Engineer: What surface of the target does this binder cover?

Analyst: The target is a Regulator of ribonuclease activity B domain-containing protein from Flavobacteriaceae. The 76-residue minibinder pairs with an exposed strand edge and covers the helix and sheet on either side. All structures and binding effects here are computed, not measured.

Engineer: These are the starting sequences.

Target: MNSNLENIENIFKQMSKDNWDINNELKWEFTFFDKRKSKLKKIASHLKKEYKFNTKEIEKSELGDWKLEVFKKEILNPNELHQINLKLNHLANSIGIELFDGWSVEKINDF

Binder: MRERYYQANSSPERLKIRLRESGFYFPFPSTPDFEENEVYIVPLDEEKVYALVTYTSDGFFVAYESPDLEKLLRRR

Here is the predicted structure of the unmutated complex.
């Protein structure tokens, strides 16, 4: 994934414009794809153990490869998100993960 | 009301699949190619949610999902 700090900053500005409380915890999600389920299990185990991510079940995608989503409830600023993206790029490359696809964020609703 | 921001650096094919998984539907086999730096508003989940979508040189992102189409149109 090519992480761009300026794009992230622009998204955070739009979140503030939508009255999101960016100074409170949000749900941050990151997505990986690979042809081999075992590589996704390896990165999932590492992310869970060393970085305390929650991991979703590894599911087969419509393209016939495998998808892993990991998430964390956290307060992030744009630079911190950018640094996470850089770290996940390096980790995925070191394991030989085919694609670190990107990230998403949504509000936490505790009703 | 579900709201989400999202960025992915996907191939065009994987991006089309992600949109279909979110409920986006093209009625014909000629799916339009997304152009760089163009803004699209696409329906998701059979008209329950709309996504304001931008494609960049680094990837594709769903900038904002909302059931409020008028809000997305004002933002476009």
């Amino acid at each position: 994934m090519n992480s761009n700090l300026e794009n992230i900053e622009n998204i955070f500005k739009q979140m503030s414009k939508d009255n999101w409380d960016i100074n409170n915890e949000l749900k941050w999600e990151f997505t990986f794809f690979d042809k081999r389920k075992s590589k996704l299990k390896k990165i999932a185990s590492h992310l869970k153990k060393e970085y305390k991510f929650n991991t979703k079940e590894i599911e087969k995608s419509e393209l016939g490869d495998w998808k892993l989503e990991v998430f964390k409830k956290e307060i992030l600023n744009p630079n911190e998100l950018h640094q996470i993206n850089l770290k996940l790029n390096h980790l995925a490359n070191s394991i030989g993960i085919e694609l670190f696809d990107g990230w998403s964020v949504e509000k936490i609703n505790d009703f | 009301m579900r709201e989400r921001y999202y960025q992915a650096n996907s191939s065009p094919e994987r991006l089309k699949i992600r949109l279909r998984e979110s409920g986006f539907y093209f009625p014909f086999p000629s799916t339009p190619d997304f152009e760089e730096n163009e803004v699209y508003i696409v329906p998701l989940d059979e008209e329950k949610v709309y996504a304001l979508v931008t494609y960049t040189s680094d990837g594709f992102f769903v900038a904002y999902e909302s059931p409020d189409l008028e809000k997305l149109l004002r933002r476009r």

Each variant edits the parent, the best binder so far. What do Met1Ser and Ala8Ser do?

Analyst: Predicted affinity increases, and this becomes the parent. Ser8, in the binder's first strand, hydrogen-bonds to target Asp101, which alanine only grazed. That plausibly helps, though Ser1, which brushes target Asn109, may contribute.

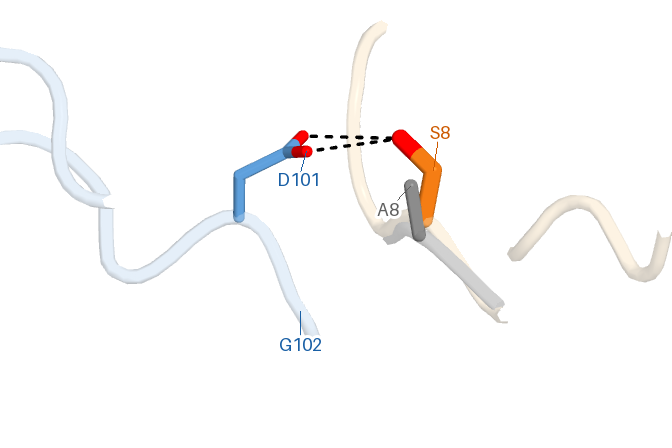
Ala8Ser beside target Asp101 and Gly102, with the old side chain gray, the new one orange and target residues blue. The close-ups each come from a single predicted structure, whose polar contacts are dashed; a bond that most other predictions lack is treated as absent in the text.

Engineer: How about Glu3Asp with Gln7Glu?

Analyst: Computed binding goes down, and the variant cannot be placed reliably. The parent's Glu3 reaches target Trp20 and Lys107, while Gln7 hydrogen-bonds to target Asn2 and Asn7. Aspartate may fall short, and glutamate lacks glutamine's hydrogen-bond donor.

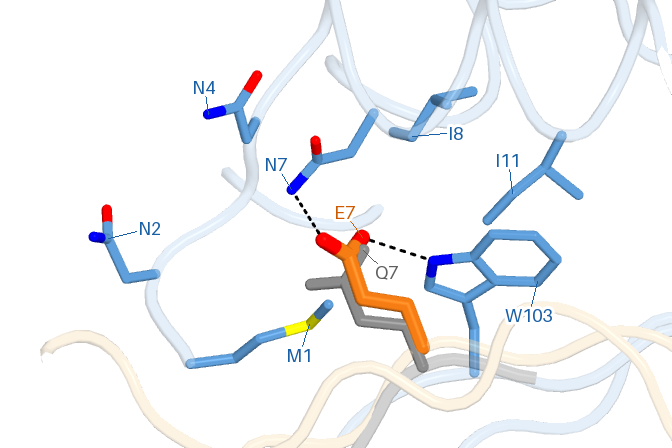
Gln7Glu near target Asn2, Asn7 and Trp103.

Engineer: And Tyr5Leu, Gln7Met and Val62Ala?

Analyst: The variant underperforms in silico, with an uncertain binding mode. In the parent, Tyr5 lies against target Ile11, Gln14, Met15 and Trp20, and Val62 also meets Ile11. Trimming both may loosen this patch, while methionine cannot replace Gln7's side-chain hydrogen bonds.

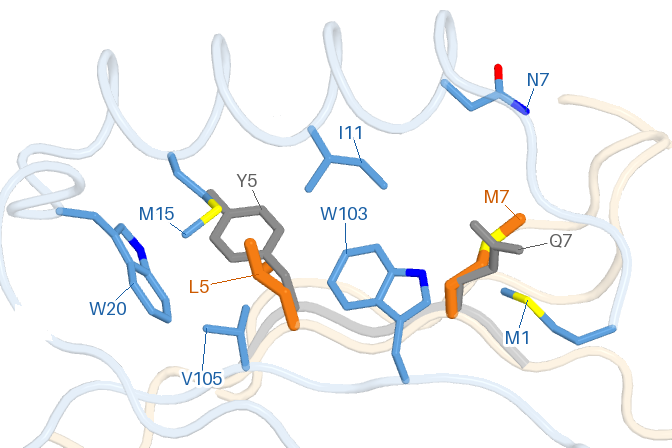
Tyr5Leu and Gln7Met among target Ile11, Met15, Trp20 and Trp103.

Engineer: What about Tyr5Ile, Gln7Tyr and Ile17Ala?

Analyst: Computed binding goes up, and all three carry forward. Ile5 gives up hydrogen bonds to target Gln14 and Asp18 but nestles among Ile11, Met15, Trp20 and Val105. Tyr7 keeps the bond to target Asn7 and adds contact with Met1 and Ile11. Ala17, in the binder's first helix, loses target Leu63. Better nonpolar packing along the strand is a plausible cause, though no edit is isolated.

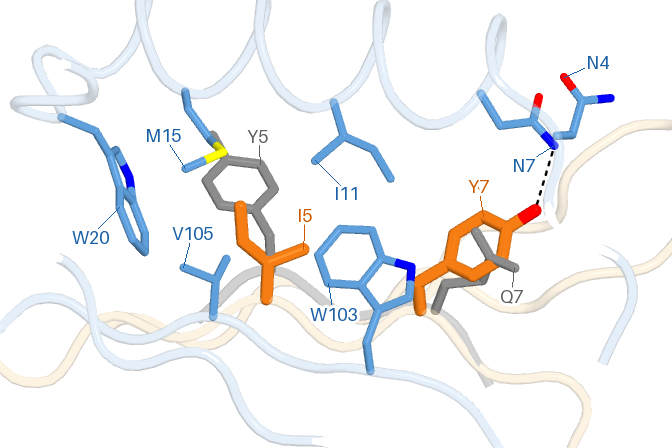
Tyr5Ile and Gln7Tyr with target Asn7, Ile11, Trp20 and Trp103.

Engineer: What happens with Arg14Trp and Lys71Glu?

Analyst: Predicted affinity decreases sharply, and no dependable pose emerges. The parent's Arg14 lies across target Phe33, Leu63 and Leu99 and forms a salt bridge with Asp65, which tryptophan cannot do. Glu71 would also put a negative charge where lysine touches target Asp18.

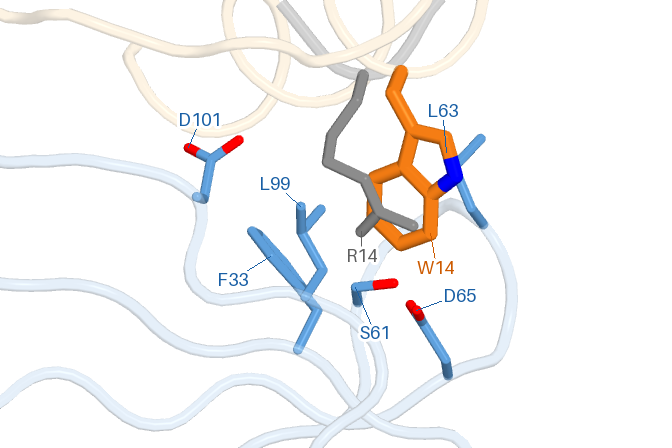
Arg14Trp laid onto the parent's pose, near target Phe33, Leu63, Asp65 and Leu99.

Engineer: And Arg18Lys, Tyr64Phe and Arg75Ala?

Analyst: These are expected to reduce affinity. Lys18 loses the salt bridge to target Asp101, and Ala75 the one to target Asp18, while Phe64 still meets target Gln14. The missing charge pairs seem the likeliest cause.

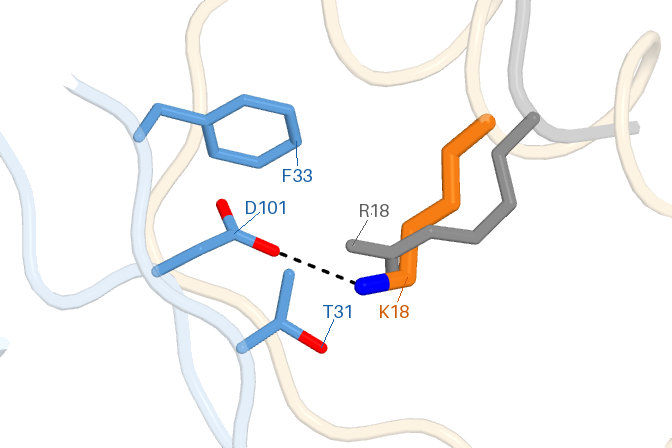
Arg18Lys near target Thr31, Phe33 and Asp101.

Engineer: How do Arg14Ser and Asp58His fare?

Analyst: Computed binding goes down steeply, leaving the pose in doubt. Serine has neither Arg14's reach nor its charge. Histidine replaces a loop aspartate that hydrogen-bonds to target Asn4 and Asn7, so both flanks of the interface may suffer.

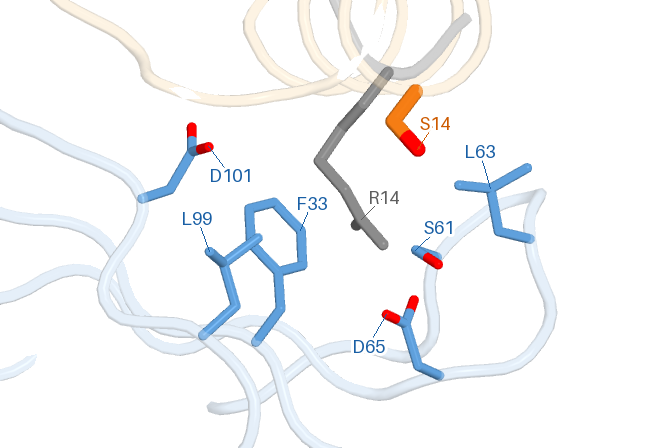
Arg14Ser with target Phe33, Leu63, Asp65 and Leu99.

Engineer: What of Tyr7Lys, Asp58Glu and Phe60Ile?

Analyst: The variant underperforms badly in silico. Lys7 retains target Asn7 and Trp103 but loses Met1 and Ile11. Glu58 drops aspartate's hydrogen bonds, and Ile60 only skims target Asn2, where phenylalanine rested. The hold on the target's amino-terminal end appears to loosen.

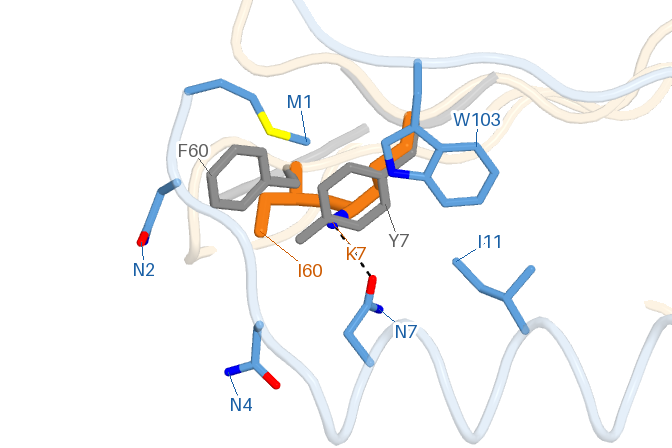
Tyr7Lys and Phe60Ile near target Met1, Asn2, Asn7 and Ile11.

Engineer: And Arg2Glu, Asn9Tyr and Ser10Asp?

Analyst: Predicted affinity decreases. Tyr9 keeps target Met1 and adds a backbone bond to Asp101, but Asp10 trades serine's hydrogen bond to that aspartate for a like-charge approach. Glu2, replacing a nearly free arginine, nears target Glu106. Repulsion probably matters, and binder Arg18 and Arg20 also lose their salt bridges.

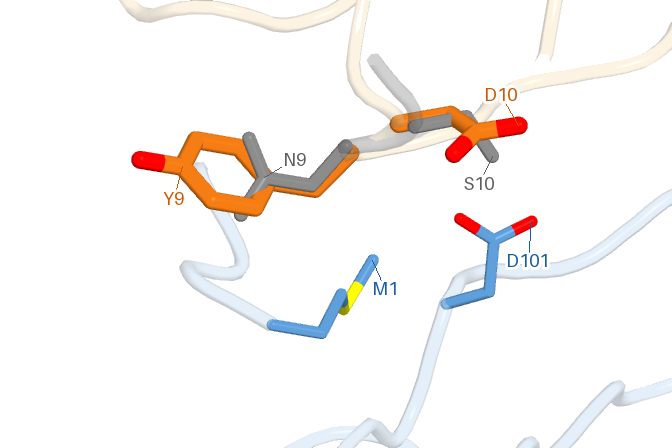
Asn9Tyr and Ser10Asp beside target Met1 and Asp101.

Engineer: What follows from Ile5Tyr, Ala17Ser and Asp58Leu?

Analyst: A large drop in predicted affinity. Tyr5 regains target Gln14 but loses side-chain contact with Val105, and Ser17 shifts from target Glu62 to Leu63. Leu58 has no lasting contact, so losing the bonds to target Asn4 and Asn7 is a suspect.

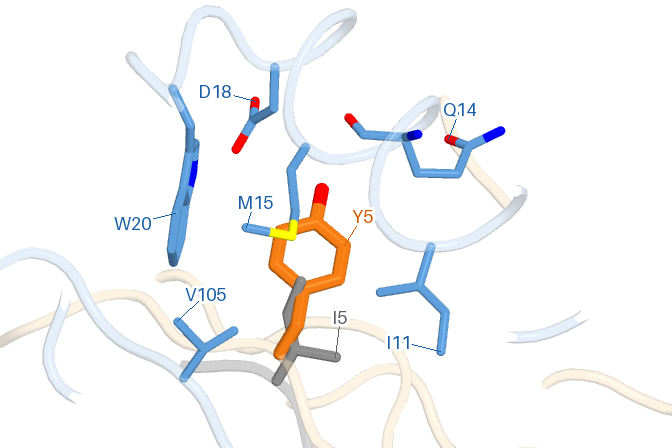
Ile5Tyr among target Ile11, Gln14, Met15, Trp20 and Val105.

Engineer: How about Glu3Phe, Tyr7Val and Ser8Arg?

Analyst: They are expected to reduce affinity greatly, and the placement is unreliable. Phenylalanine cannot form Glu3's salt bridge to target Lys107, valine lacks Tyr7's reach to target Asn7, and arginine may crowd the spot where Ser8 bonds to target Asp101.

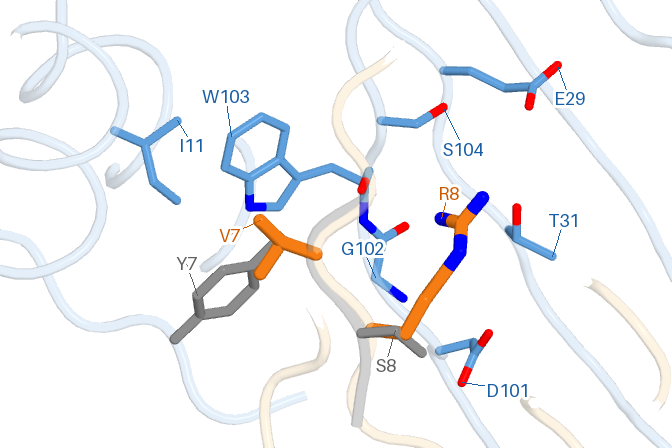
Tyr7Val and Ser8Arg near target Ile11, Asp101 and Trp103.

Engineer: And Arg4Asn, Tyr7Thr and Asn9Ser?

Analyst: Computed binding goes down a long way, with no trustworthy pose. In the parent, Arg4 pairs with target Glu106, Tyr7 covers target Ile11 and Trp103, and Asn9 touches target Met1. Each replacement is smaller, which may leave gaps along the strand.

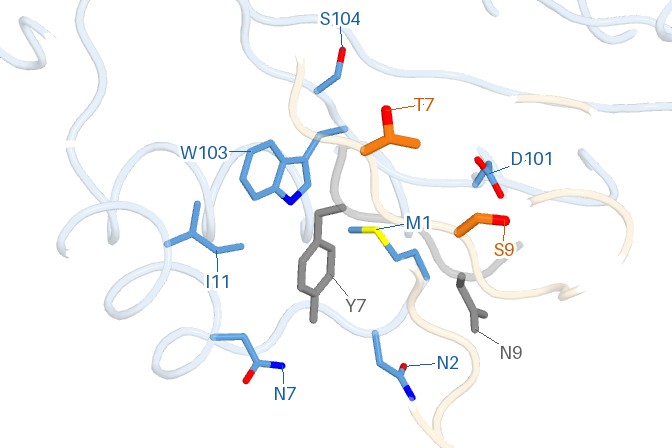
Tyr7Thr and Asn9Ser laid onto the parent's pose, near target Met1, Asn7, Ile11 and Trp103.

Engineer: What do Arg14Leu and Phe60Tyr give?

Analyst: The variant underperforms in silico. Leu14 keeps target Leu63 but loses Phe33, Leu99 and the Asp65 salt bridge. Tyr60 adds a hydrogen bond to the backbone of target Asn2, apparently too little to compensate.

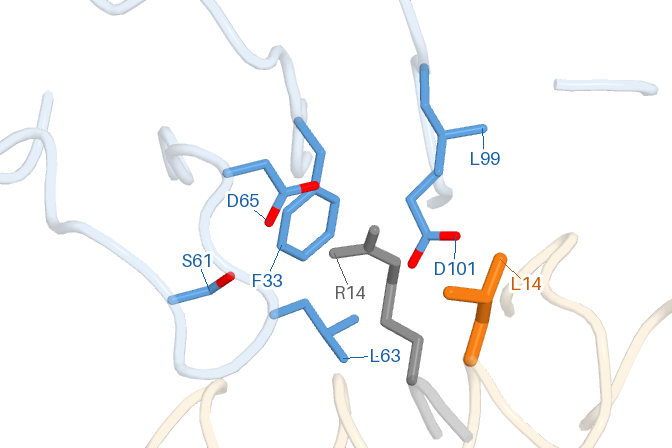
Arg14Leu with target Phe33, Leu63, Asp65 and Leu99.

Engineer: And Arg4Ala, Tyr7Leu and Glu21Leu?

Analyst: Predicted affinity decreases markedly, and the binding mode is unresolved. The parent's Arg4 and Glu21 form salt bridges with target Glu106 and Lys67, respectively, and Tyr7 hydrogen-bonds to target Asn7. Nonpolar side chains can supply none of these.

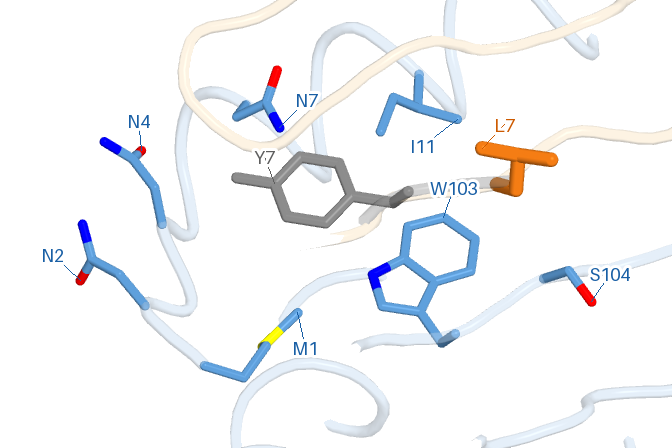
Tyr7Leu near target Asn7, Ile11 and Trp103.

Engineer: What about Pro43Leu, Glu46Asp and Arg75Lys?

Analyst: These are expected to enhance affinity, and they enter the parent. Lys75, in the binder's second helix, keeps the salt bridge to target Asp18 and hydrogen-bonds to Gln14, which arginine only leaned against. Binder positions 43 and 46 stay off the target, but could act through the fold.

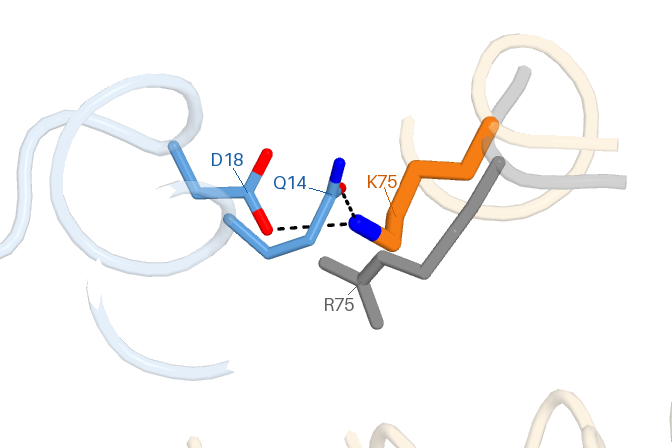
Arg75Lys beside target Gln14 and Asp18.

Engineer: How do Arg4Tyr, Ser8Lys and Ala17Gln compare?

Analyst: Computed binding goes down heavily. Tyr4 hydrogen-bonds to target Glu106 but leaves Ser104, and Gln17 keeps target Glu62 but loses Leu63. Lys8 reaches target Thr31 while surrendering serine's hydrogen bonds to Asp101, perhaps the costlier trade.

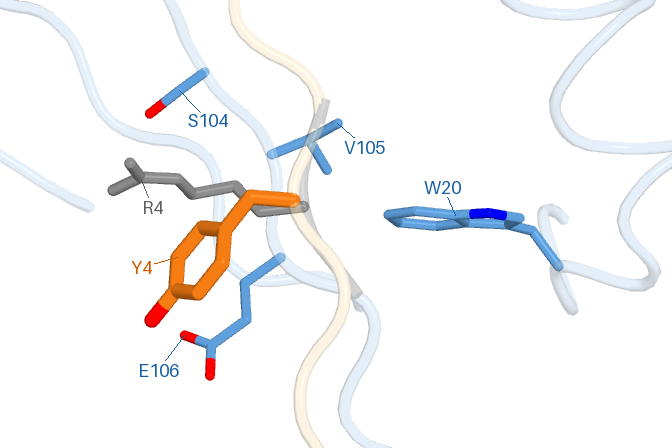
Arg4Tyr near target Ser104 and Glu106.

Engineer: And Ser11Thr, Thr56Leu and Glu65Ile?

Analyst: The variant outperforms the parent in silico and replaces it. Leu56 rests against target Asn7, as threonine did, while binder positions 11 and 65 remain out of contact. Elsewhere, Arg4 regains its salt bridge to target Glu106, and Tyr6 loses a bond to target Asp101. The contacts don't clearly explain the gain.

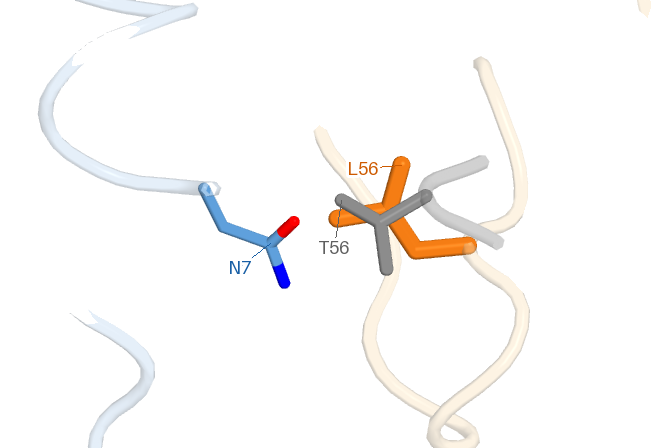
Thr56Leu beside target Asn7.

Engineer: What happens with Glu3Leu, Tyr7Phe and Glu21His?

Analyst: Predicted affinity decreases substantially, and the pose is doubtful. Phenylalanine keeps Tyr7's ring but lacks the hydroxyl for bonding to target Asn7. The other edits remove the acids paired with target Lys107 and Lys67, so the hydroxyl alone cannot be blamed.

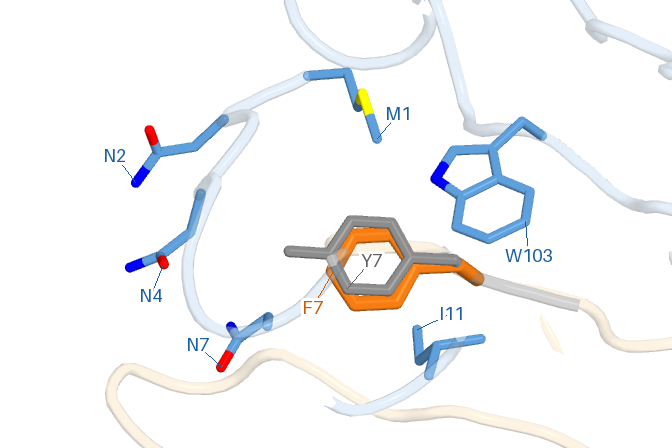
Tyr7Phe near target Asn7, Ile11 and Trp103.

Engineer: And Glu3Arg, Arg14Ala and Lys75Arg?

Analyst: The variant underperforms in silico. Arg3 gains a salt bridge to target Asp110 but now faces Lys107 with a like charge. Ala14 retains only a trace of contact with target Leu63, and Arg75 loses lysine's bonds to target Gln14 and Asp18. Those losses probably outweigh the new pairing.

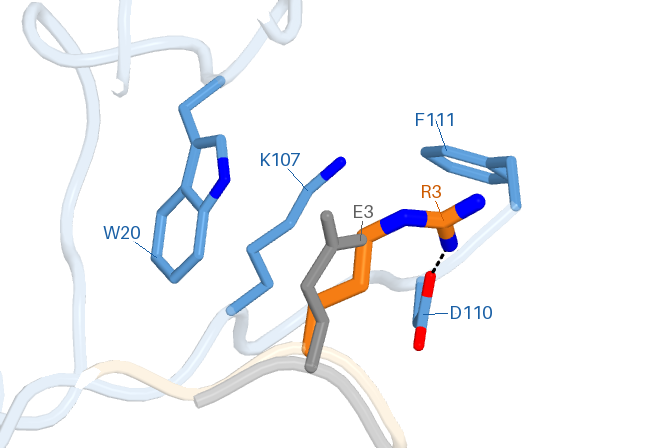
Glu3Arg near target Trp20, Lys107 and Asp110.

Engineer: Which design comes out best overall?

Analyst: The parent that took in Ser11Thr, Thr56Leu and Glu65Ile. It also carries Met1Ser, Tyr5Ile, Gln7Tyr, Ala8Ser, Ile17Ala, Pro43Leu, Glu46Asp and Arg75Lys. It far outperforms the start in silico, with a confidently predicted interface.

Final binder: SRERIYYSNSTPERLKARLRESGFYFPFPSTPDFEENEVYIVLLDDEKVYALVTYLSDGFFVAYISPDLEKLLRKR

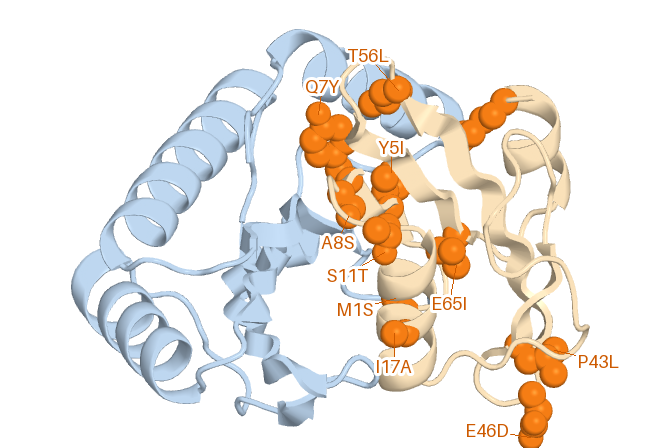
The final complex, target pale blue and binder pale orange, with side chains that differ from the start as orange spheres.

Engineer: So what does this target want from a binder?

Analyst: The predictions favor a strand whose backbone pairs with target Trp103 and Val105. On it, they favor branched, nonpolar Ile5 for the patch around target Met15 and Trp20, Tyr7 for both packing and bonding to target Asn7, and a small hydroxyl at position 8 for target Asp101.

Around the strand, they favor matched charges. The binder's Arg14 spans a nonpolar patch to reach target Asp65, while its Arg18, Arg4 and Lys75 meet target Asp101, Glu106 and Asp18, respectively. Binder Glu3 and Glu21 pair with target Lys107 and Lys67, and short, polar Asp58 bonds to target Asn7.

They disfavor replacing the binder's Tyr7, Arg14 or Asp58, long basic side chains at position 8, and added acids facing target Asp101 or Glu106. Because every variant combines edits, these preferences are inferred from patterns, and no single edit's effect is established.